User: How does a minibinder grip a largely helical surface where leucines and a phenylalanine lie among acidic side chains? The target is a DUF4440 domain-containing protein.

Target: MNKELIEQFEQSRFQALLDQDYELFKHLCDPDLTYVHSSGKVDNLNQYFEKLQNNYYEYLKIDYKINKVQIFDELVLVYAHFNAELLIQKQPATLNNLILAVLKRNGDELKLLASQPTPIK

Starting binder: MAIDWSKLSPKEQIELGKRIVAALAALAKAGMSVEEARRRLDEATKGAPQFKKSFLAERLQKEIDRLRRQ

Here is the predicted structure of the unmutated complex.
């Protein structure tokens, strides 16, 4: 497990959203996912996946810069700056967040377990 | 098949992987065993990150099941 693998995982997770490849996105998520939106709304995996499949969220552009990675036996903590342009219910919106992403490890397997944003301004 | 996955972008890796899965699923429909299709997928994806290998393996089974229902 190294930083390059973690970067590839995060890039793949966001590319899946941009490509609307929600089969891949769901695979990259742990079944017990907790996804916190910048609004304060909290989704589990099925709730977020249903929103994606129904085009409630449509990601158009994502800029993601990893600032720090902490690697443990069972978890990886990723501290990053996240910028996105998207449609929320067909209306243009932007996001500018600092994110803590928690990845679950099983050997070299990675799954997104949690995402917690802090909106910037 | 000697694919250098490290030279492909994240999108290119997934696109190539999906093409490999489609070909193997077609062979499985035509009579190749699921075990042999899985083995060939493992060989073709050697060097890819585990999270991509696991995705493609799962997709292979789903595609075989879908094609056999037709």
């Amino acid at each position: 497990m190294n930083k390059e693998l973690i970067e590839q995982f995060e890039q793949s997770r966001f590319q899946a959203l941009l490509d609307q490849d929600y089969e891949l996105f769901k695979h990259l998520c742990d079944p017990d996912l907790t996804y916190v939106h910048s609004s304060g709304k909290v989704d589990n995996l099925n709730q977020y996946f249903e929103k994606l499949q129904n085009n409630y969220y449509e990601y158009l552009k994502i800029d993601y810069k990893i600032n720090k990675v902490q690697i443990f036996d069972e978890l990886v903590l990723v501290y990053a700056h996240f910028n996105a342009e998207l449609l929320i219910q067909k209306q243009p919106a932007t996001l500018n967040n600092l994110i803590l992403a928690v990845l679950k490890r099983n050997g070299d397997e990675l799954k997104l377990l949690a995402s917690q944003p802090t909106p910037i301004k | 098949m000697a694919i250098d996955w490290s030279k492909l972008s994240p999108k290119e890796q997934i696109e190539l992987g999906k093409r490999i899965v489609a070909a193997l699923a077609a062979l499985a429909k035509a009579g190749m065993s699921v075990e042999e299709a899985r083995r060939r997928l493992d060989e073709a994806t050697k060097g890819a990150p585990q999270f991509k290998k696991s995705f493609l393996a799962e997709r292979l089974q789903k595609e075989i099941d879908r094609l056999r229902r037709q």

Reply: It has to cover nonpolar surface while accommodating the charges nearby. All structures and binding outcomes here are computed, not measured.

User: I'm considering K11H/S54T. In binder helix 1, Lys11 rests against target Gln15; in helix 3, Ser54 hydrogen-bonds to target His27 and Glu109. Worth it?

Reply: Not for binding; little change is expected. The contacts persist, His11 adds a hydrogen bond to target Asp19, and Thr54 leans on target Glu109, with no net benefit. The starting binder remains the parent sequence, on which variants are built.

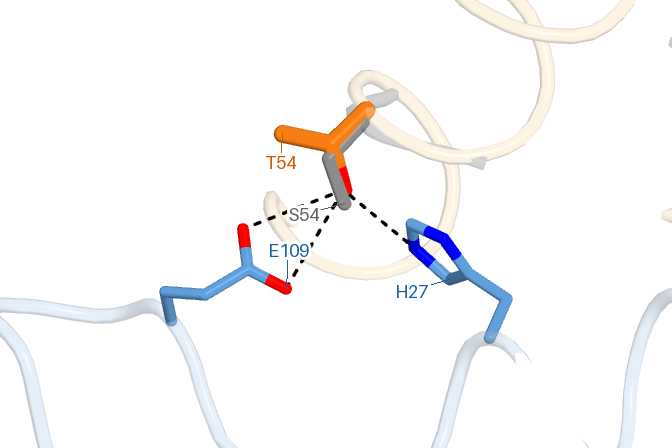
S54T beside target His27 and Glu109, with the old side chain gray, the new one orange and target residues blue. Here and below, any dashes link polar atoms that lie close in one sampled model; only those that persist from model to model count as bonds in the text.

User: Binder Lys18 forms a salt bridge with target Asp21. Binder Phe55 lies against target Glu23, Leu24 and His27, with a backbone hydrogen bond to the last. How is binding affected by K18R/F55Y?

Reply: Negatively, in the prediction. Arg18 loses the bridge, and Tyr55 loses contact with target Glu23. Either loss could matter.

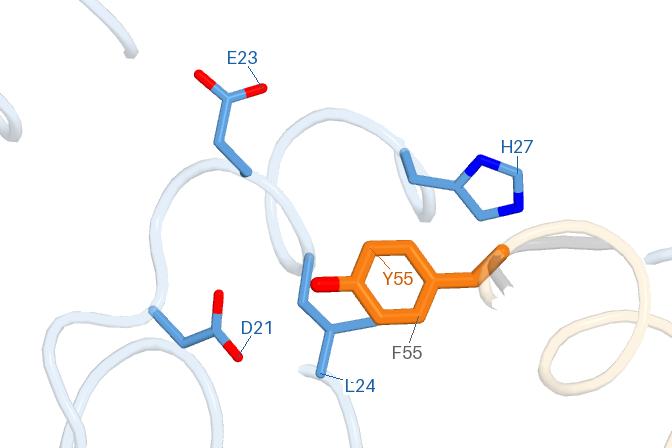
F55Y near target Asp21, Glu23, Leu24 and His27.

User: Does K11S/F55V sacrifice binding strength? It shortens the side chains meeting target Gln15 and the patch around Leu24.

Reply: Yes, a large loss is predicted, with no reliable bound arrangement. Valine may be too short to replace the ring, though Ser11 could contribute.

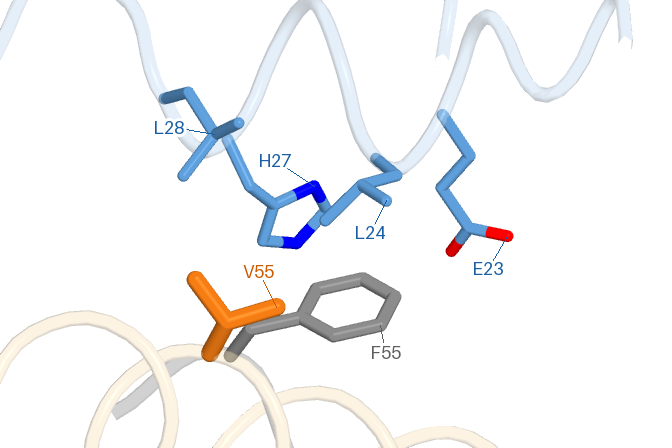
F55V with target Glu23, Leu24, His27 and Leu28.

User: Ala23 and Ala26, in binder helix 1, have no lasting target contact. Does binding get worse or better with A23E/A26R?

Reply: Better, the predictions say. Neither new residue steadily touches the target, so contacts don't explain it. Opposite charges about a turn apart might stabilize the helix. This becomes the parent sequence.

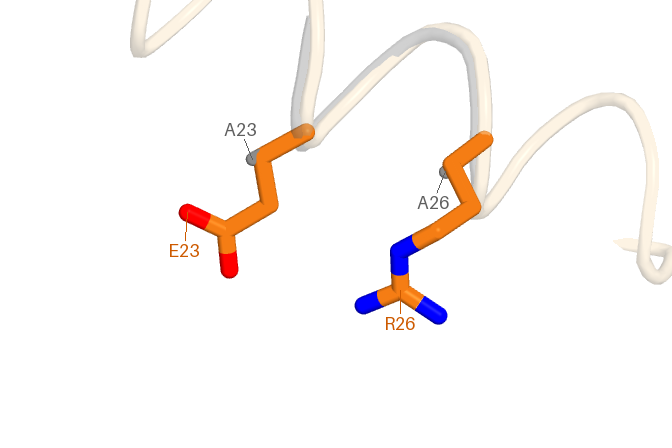
A23E/A26R, with no target residue near enough to draw.

User: Binder Ile14 touches target Leu24. Binder Phe51 nestles among target Leu5, Gln8, Phe9, Ser12 and Leu28, its backbone bonding to His27. Is I14N/F51H worth making?

Reply: Probably not; binding is predicted to fall sharply. Asn14 only grazes the target, while His51 hydrogen-bonds to target Ser12 but leaves Leu5. Binder Lys18 also loses its bridge. Polar replacements likely suit these leucines poorly.

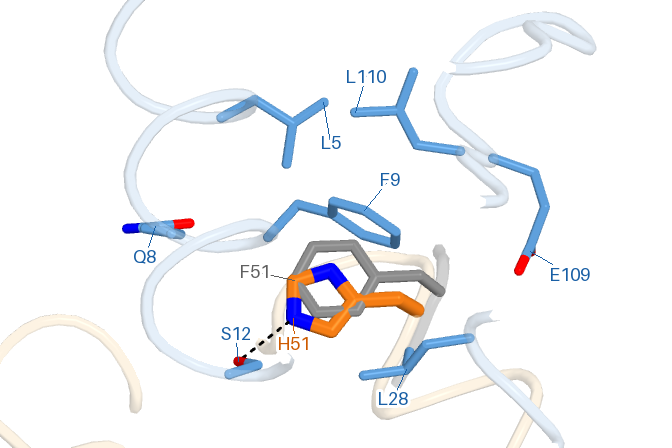
F51H among target Leu5, Phe9, Ser12 and Leu28.

User: How does F51Y/E58Q affect binding? It alters that same ring and binder Glu58, which hydrogen-bonds to target His27.

Reply: Very negatively, as modelled, and no dependable placement emerges. Tyrosine's hydroxyl may be hard to bury there, but its effect can't be separated from that of Gln58.

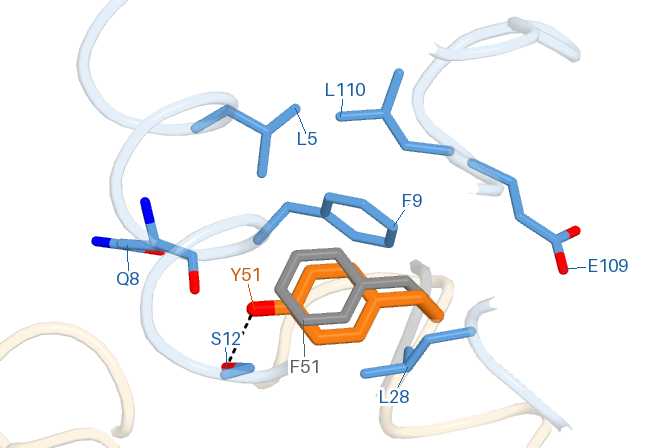
F51Y among target Leu5, Phe9, Ser12 and Leu28.

User: Pro49, in a binder loop, touched target Leu5 in the starting complex, and binder Phe55 covers target Leu24. Does P49F/F55R cost binding strength?

Reply: Yes, heavily, according to the prediction, which cannot place the binder with confidence. Losing proline may loosen the loop, and arginine brings charge to a partly nonpolar patch.

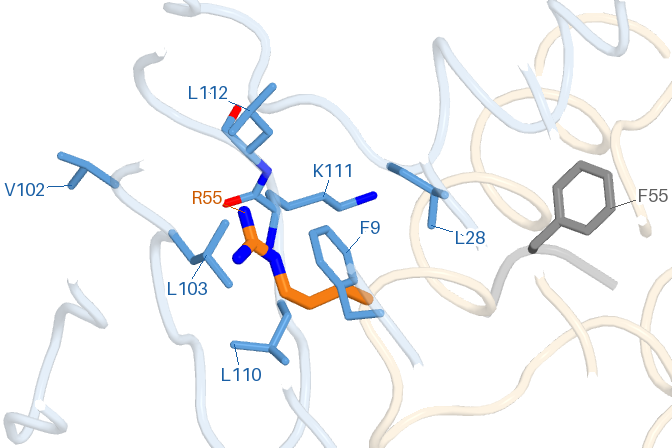
F55R laid onto the earlier design's pose, with target Phe9, Leu28 and Leu110.

User: Binder Gln50 lies against target Asp108 and Glu109, while its neighbor Phe51 reaches target Phe9. Is binding worse or better with Q50D/F51S?

Reply: Worse, by prediction. Asp50 sits near the like charge of target Asp108. Ser51 hydrogen-bonds to the backbone of target Leu110 but gives up the ring's packing. Repulsion and lost burial are both plausible causes.

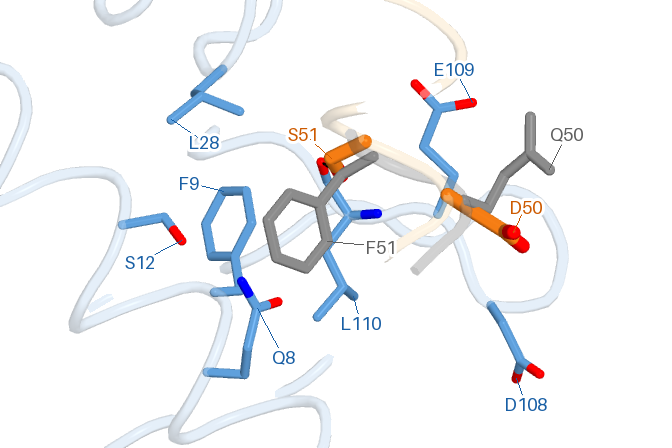
Q50D/F51S near target Phe9, Asp108, Glu109 and Leu110.

User: I'm thinking about K18R/E58F, which replaces the binder's partners for target Asp21 and His27. Worth it?

Reply: Probably not; a steep drop in binding is predicted. Arg18 again makes no bridge, and Phe58 merely brushes target Glu23 and His27. Binder Arg59 picks up target Asp21, but that apparently can't offset the lost polar contacts.

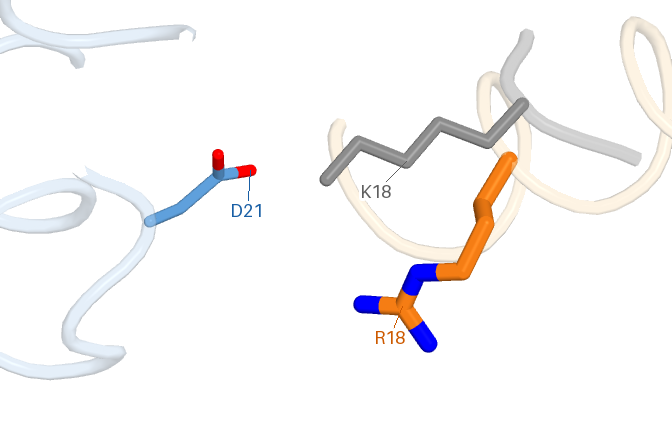
K18R beside target Asp21.

User: In binder helix 3, Lys52 now only grazes target Ser12, and Asp65 has no steady target partner. What does K52V/D65E do to binding?

Reply: It improves predicted binding. Neither new residue holds a target contact, but binder Pro10 settles against target Ser12 and binder Gln50 hydrogen-bonds to target Glu109, while binder Phe51 loses its backbone bond. The benefit may come from a shift in seating. This becomes the parent sequence.

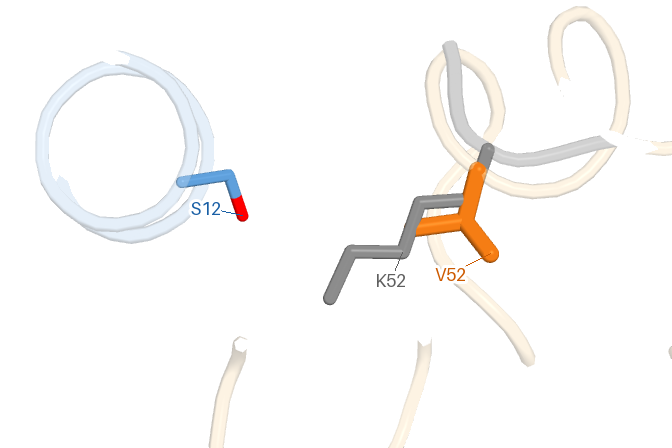
K52V beside target Ser12.

User: Binder Pro10 now meets target Gln11 and Ser12, and binder Phe55 still covers target Leu24. Does P10Y/F55V sacrifice strength?

Reply: Yes, a major loss is expected. As in the earlier Val55 variant, no convincing complex emerges, which casts suspicion on removing the ring without clearing Tyr10.

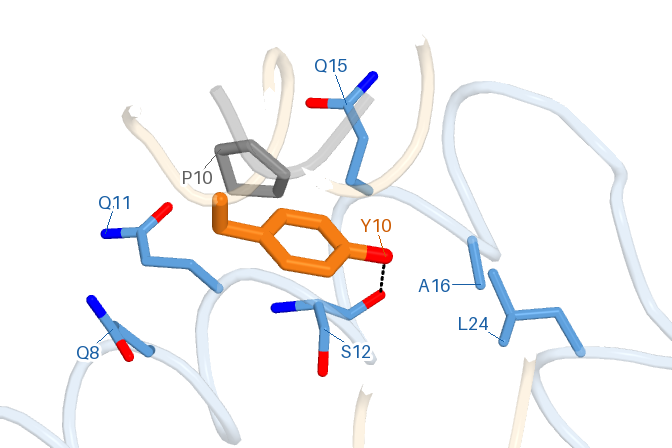
P10Y near target Gln11, Ser12 and Gln15.

User: Does binding get worse or better with K18E/F55H, which changes the residues facing target Asp21 and Leu24?

Reply: Much worse, as computed, and the binder's position is uncertain. Glu18 would probably repel target Asp21, and His55 offers a more polar ring.

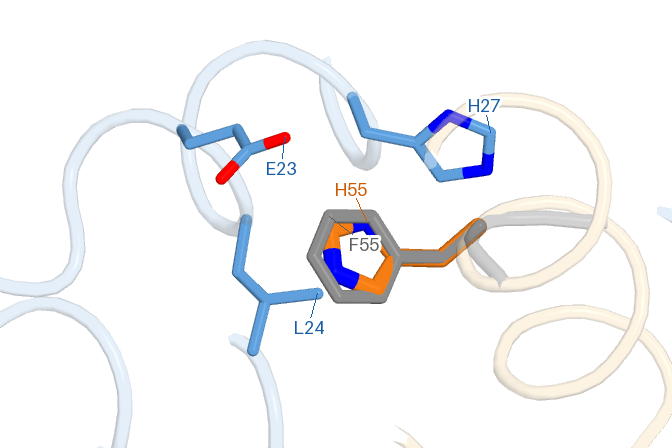
F55H laid onto the earlier design's pose, with target Glu23, Leu24 and His27.

User: Binder Ala22 has no stable target contact, whereas Phe51 sits against target Leu5, Phe9 and Leu28. Is A22R/F51S worthwhile?

Reply: Probably not; predicted binding falls a long way. Arg22 finds no target partner, Ser51 hardly reaches the surface, and binder Gln50 loses its hydrogen bond. Emptying the ring's pocket is the likelier cause.

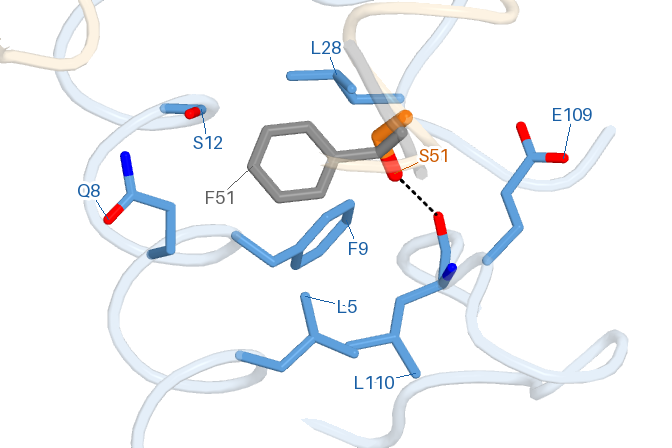
F51S among target Leu5, Phe9, Leu28 and Leu110.

User: How is binding affected by Q50R/F55H? Gln50 hydrogen-bonds to target Glu109, and Phe55 spans target Glu23, Leu24 and His27.

Reply: Very negatively, the prediction suggests. Arg50 stays against the acidic residues without the hydrogen bond. His55 keeps the old ring's partners, so any cost there may reflect its smaller size and greater polarity.

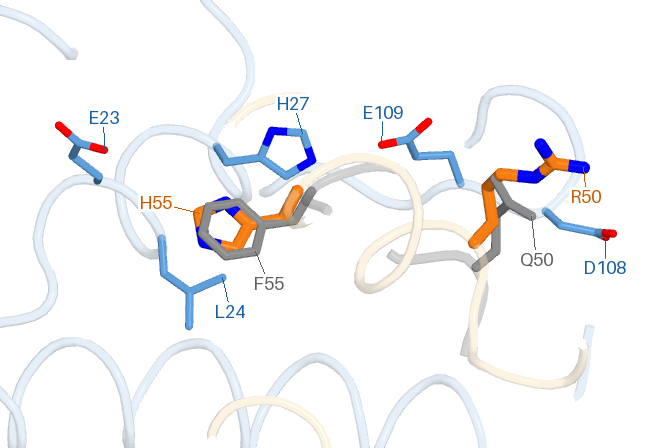
Q50R/F55H with target Leu24, His27, Asp108 and Glu109.

User: Does Q50S/F55Y, at those same contacts, give up binding strength?

Reply: Yes, a great deal in the prediction. Ser50 bonds to the backbone of target Asp108 but leaves Glu109. Tyr55 loses target Glu23, whose salt bridge passes from binder Arg59 to Lys62. The added hydroxyl may disturb how helix 3 sits.

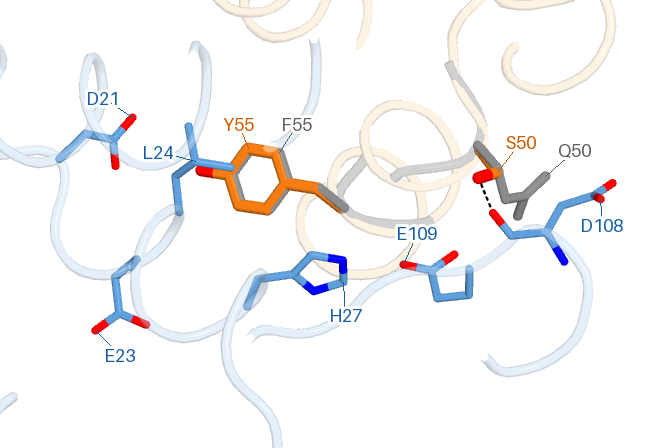
Q50S/F55Y with target Glu23, Leu24, Asp108 and Glu109.

User: Binder Lys11 touches target Gln15 and now bridges to Asp19, while binder Phe55 reaches target Glu23. Is binding worse or better with K11Y/F55Y?

Reply: It is expected to be worse. Tyr11 touches both of lysine's partners without the salt bridge, and binder Gln50 and Arg59 lose their polar bonds. Tyr55 misses target Glu23, as in each variant carrying it, suggesting a poorer fit.

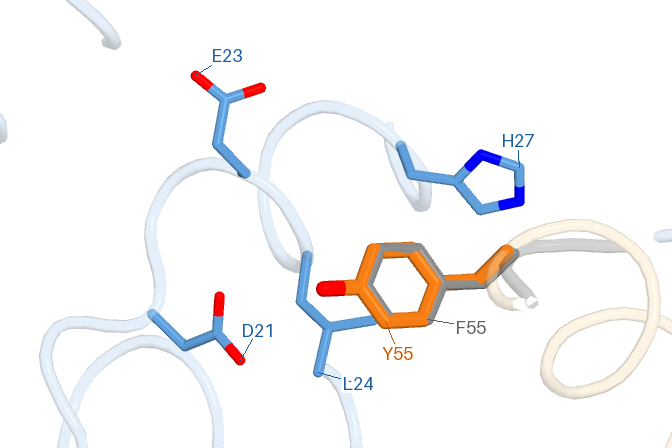
F55Y beside target Asp21, Glu23, Leu24 and His27.

User: Binder Pro10 rests on target Gln11 and Ser12, and binder Arg59 pairs with target Glu23. Is P10Y/R59N worth trying?

Reply: Probably not; far weaker binding is predicted. Tyr10 reaches target Ser12, Gln15 and Leu24, perhaps displacing binder Lys11, which leaves target Gln15. Asn59 has no steady partner, and binder Lys62 takes over the bridge, apparently without making up the loss.

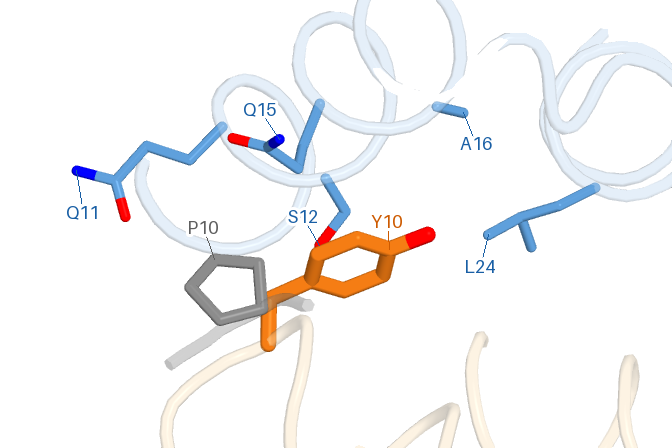
P10Y near target Ser12, Gln15 and Leu24.

User: How does K18H/Q50R affect binding? Lys18 pairs with target Asp21, and Gln50 bonds to target Glu109.

Reply: The computed effect is strongly negative. Arg50 forms a salt bridge with target Glu109, but His18 scarcely reaches target Asp21 and binder Arg59 loses target Glu23. Those losses seem to outweigh the new pair.

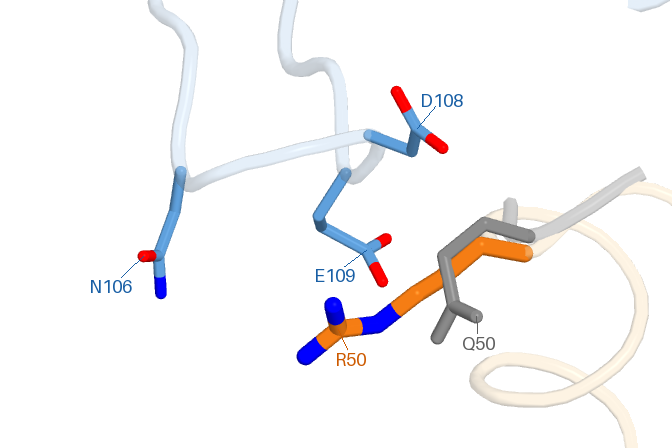
Q50R near target Asn106, Asp108 and Glu109.

User: Which design comes out best overall?

Reply: The one carrying A23E/A26R/K52V/D65E, predicted to bind far better than the start, with a confidently modelled interface.

Final binder: MAIDWSKLSPKEQIELGKRIVAELARLAKAGMSVEEARRRLDEATKGAPQFVKSFLAERLQKEIERLRRQ

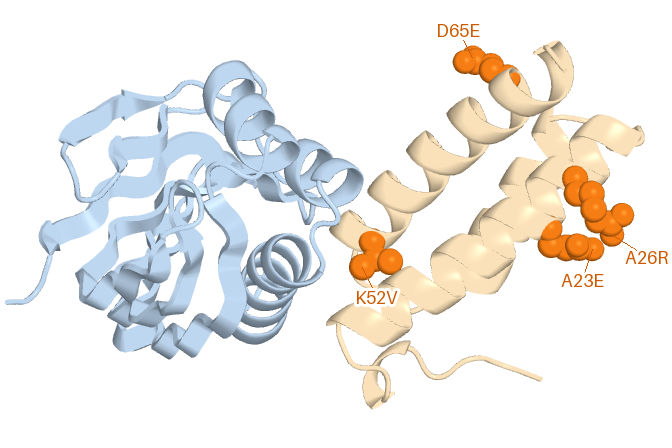
The final complex, with the target pale blue, the binder pale orange and side chains that differ from the start as orange spheres.

User: What does this target want from a binder?

Reply: The predictions favor phenylalanine at binder positions 51 and 55, the first against target Leu5, Phe9 and Leu28, the second across target Glu23, Leu24 and His27. Binder Pro10 and Ile14 extend that packing.

Around this core, they favor binder Lys11, Lys18 and Arg59 opposite target Asp19, Asp21 and Glu23, respectively. Hydrogen bonds run from binder Gln50 and Ser54 to target Glu109, and from binder Ser54 and Glu58 to target His27.

They disfavor smaller or more polar replacements for either ring, even tyrosine, as well as acids facing target acids and even arginine in place of binder Lys18. Mutations come in pairs here, so these individual preferences are inferences. The predicted gains come from keeping the main contact residues and changing positions with little or no target contact.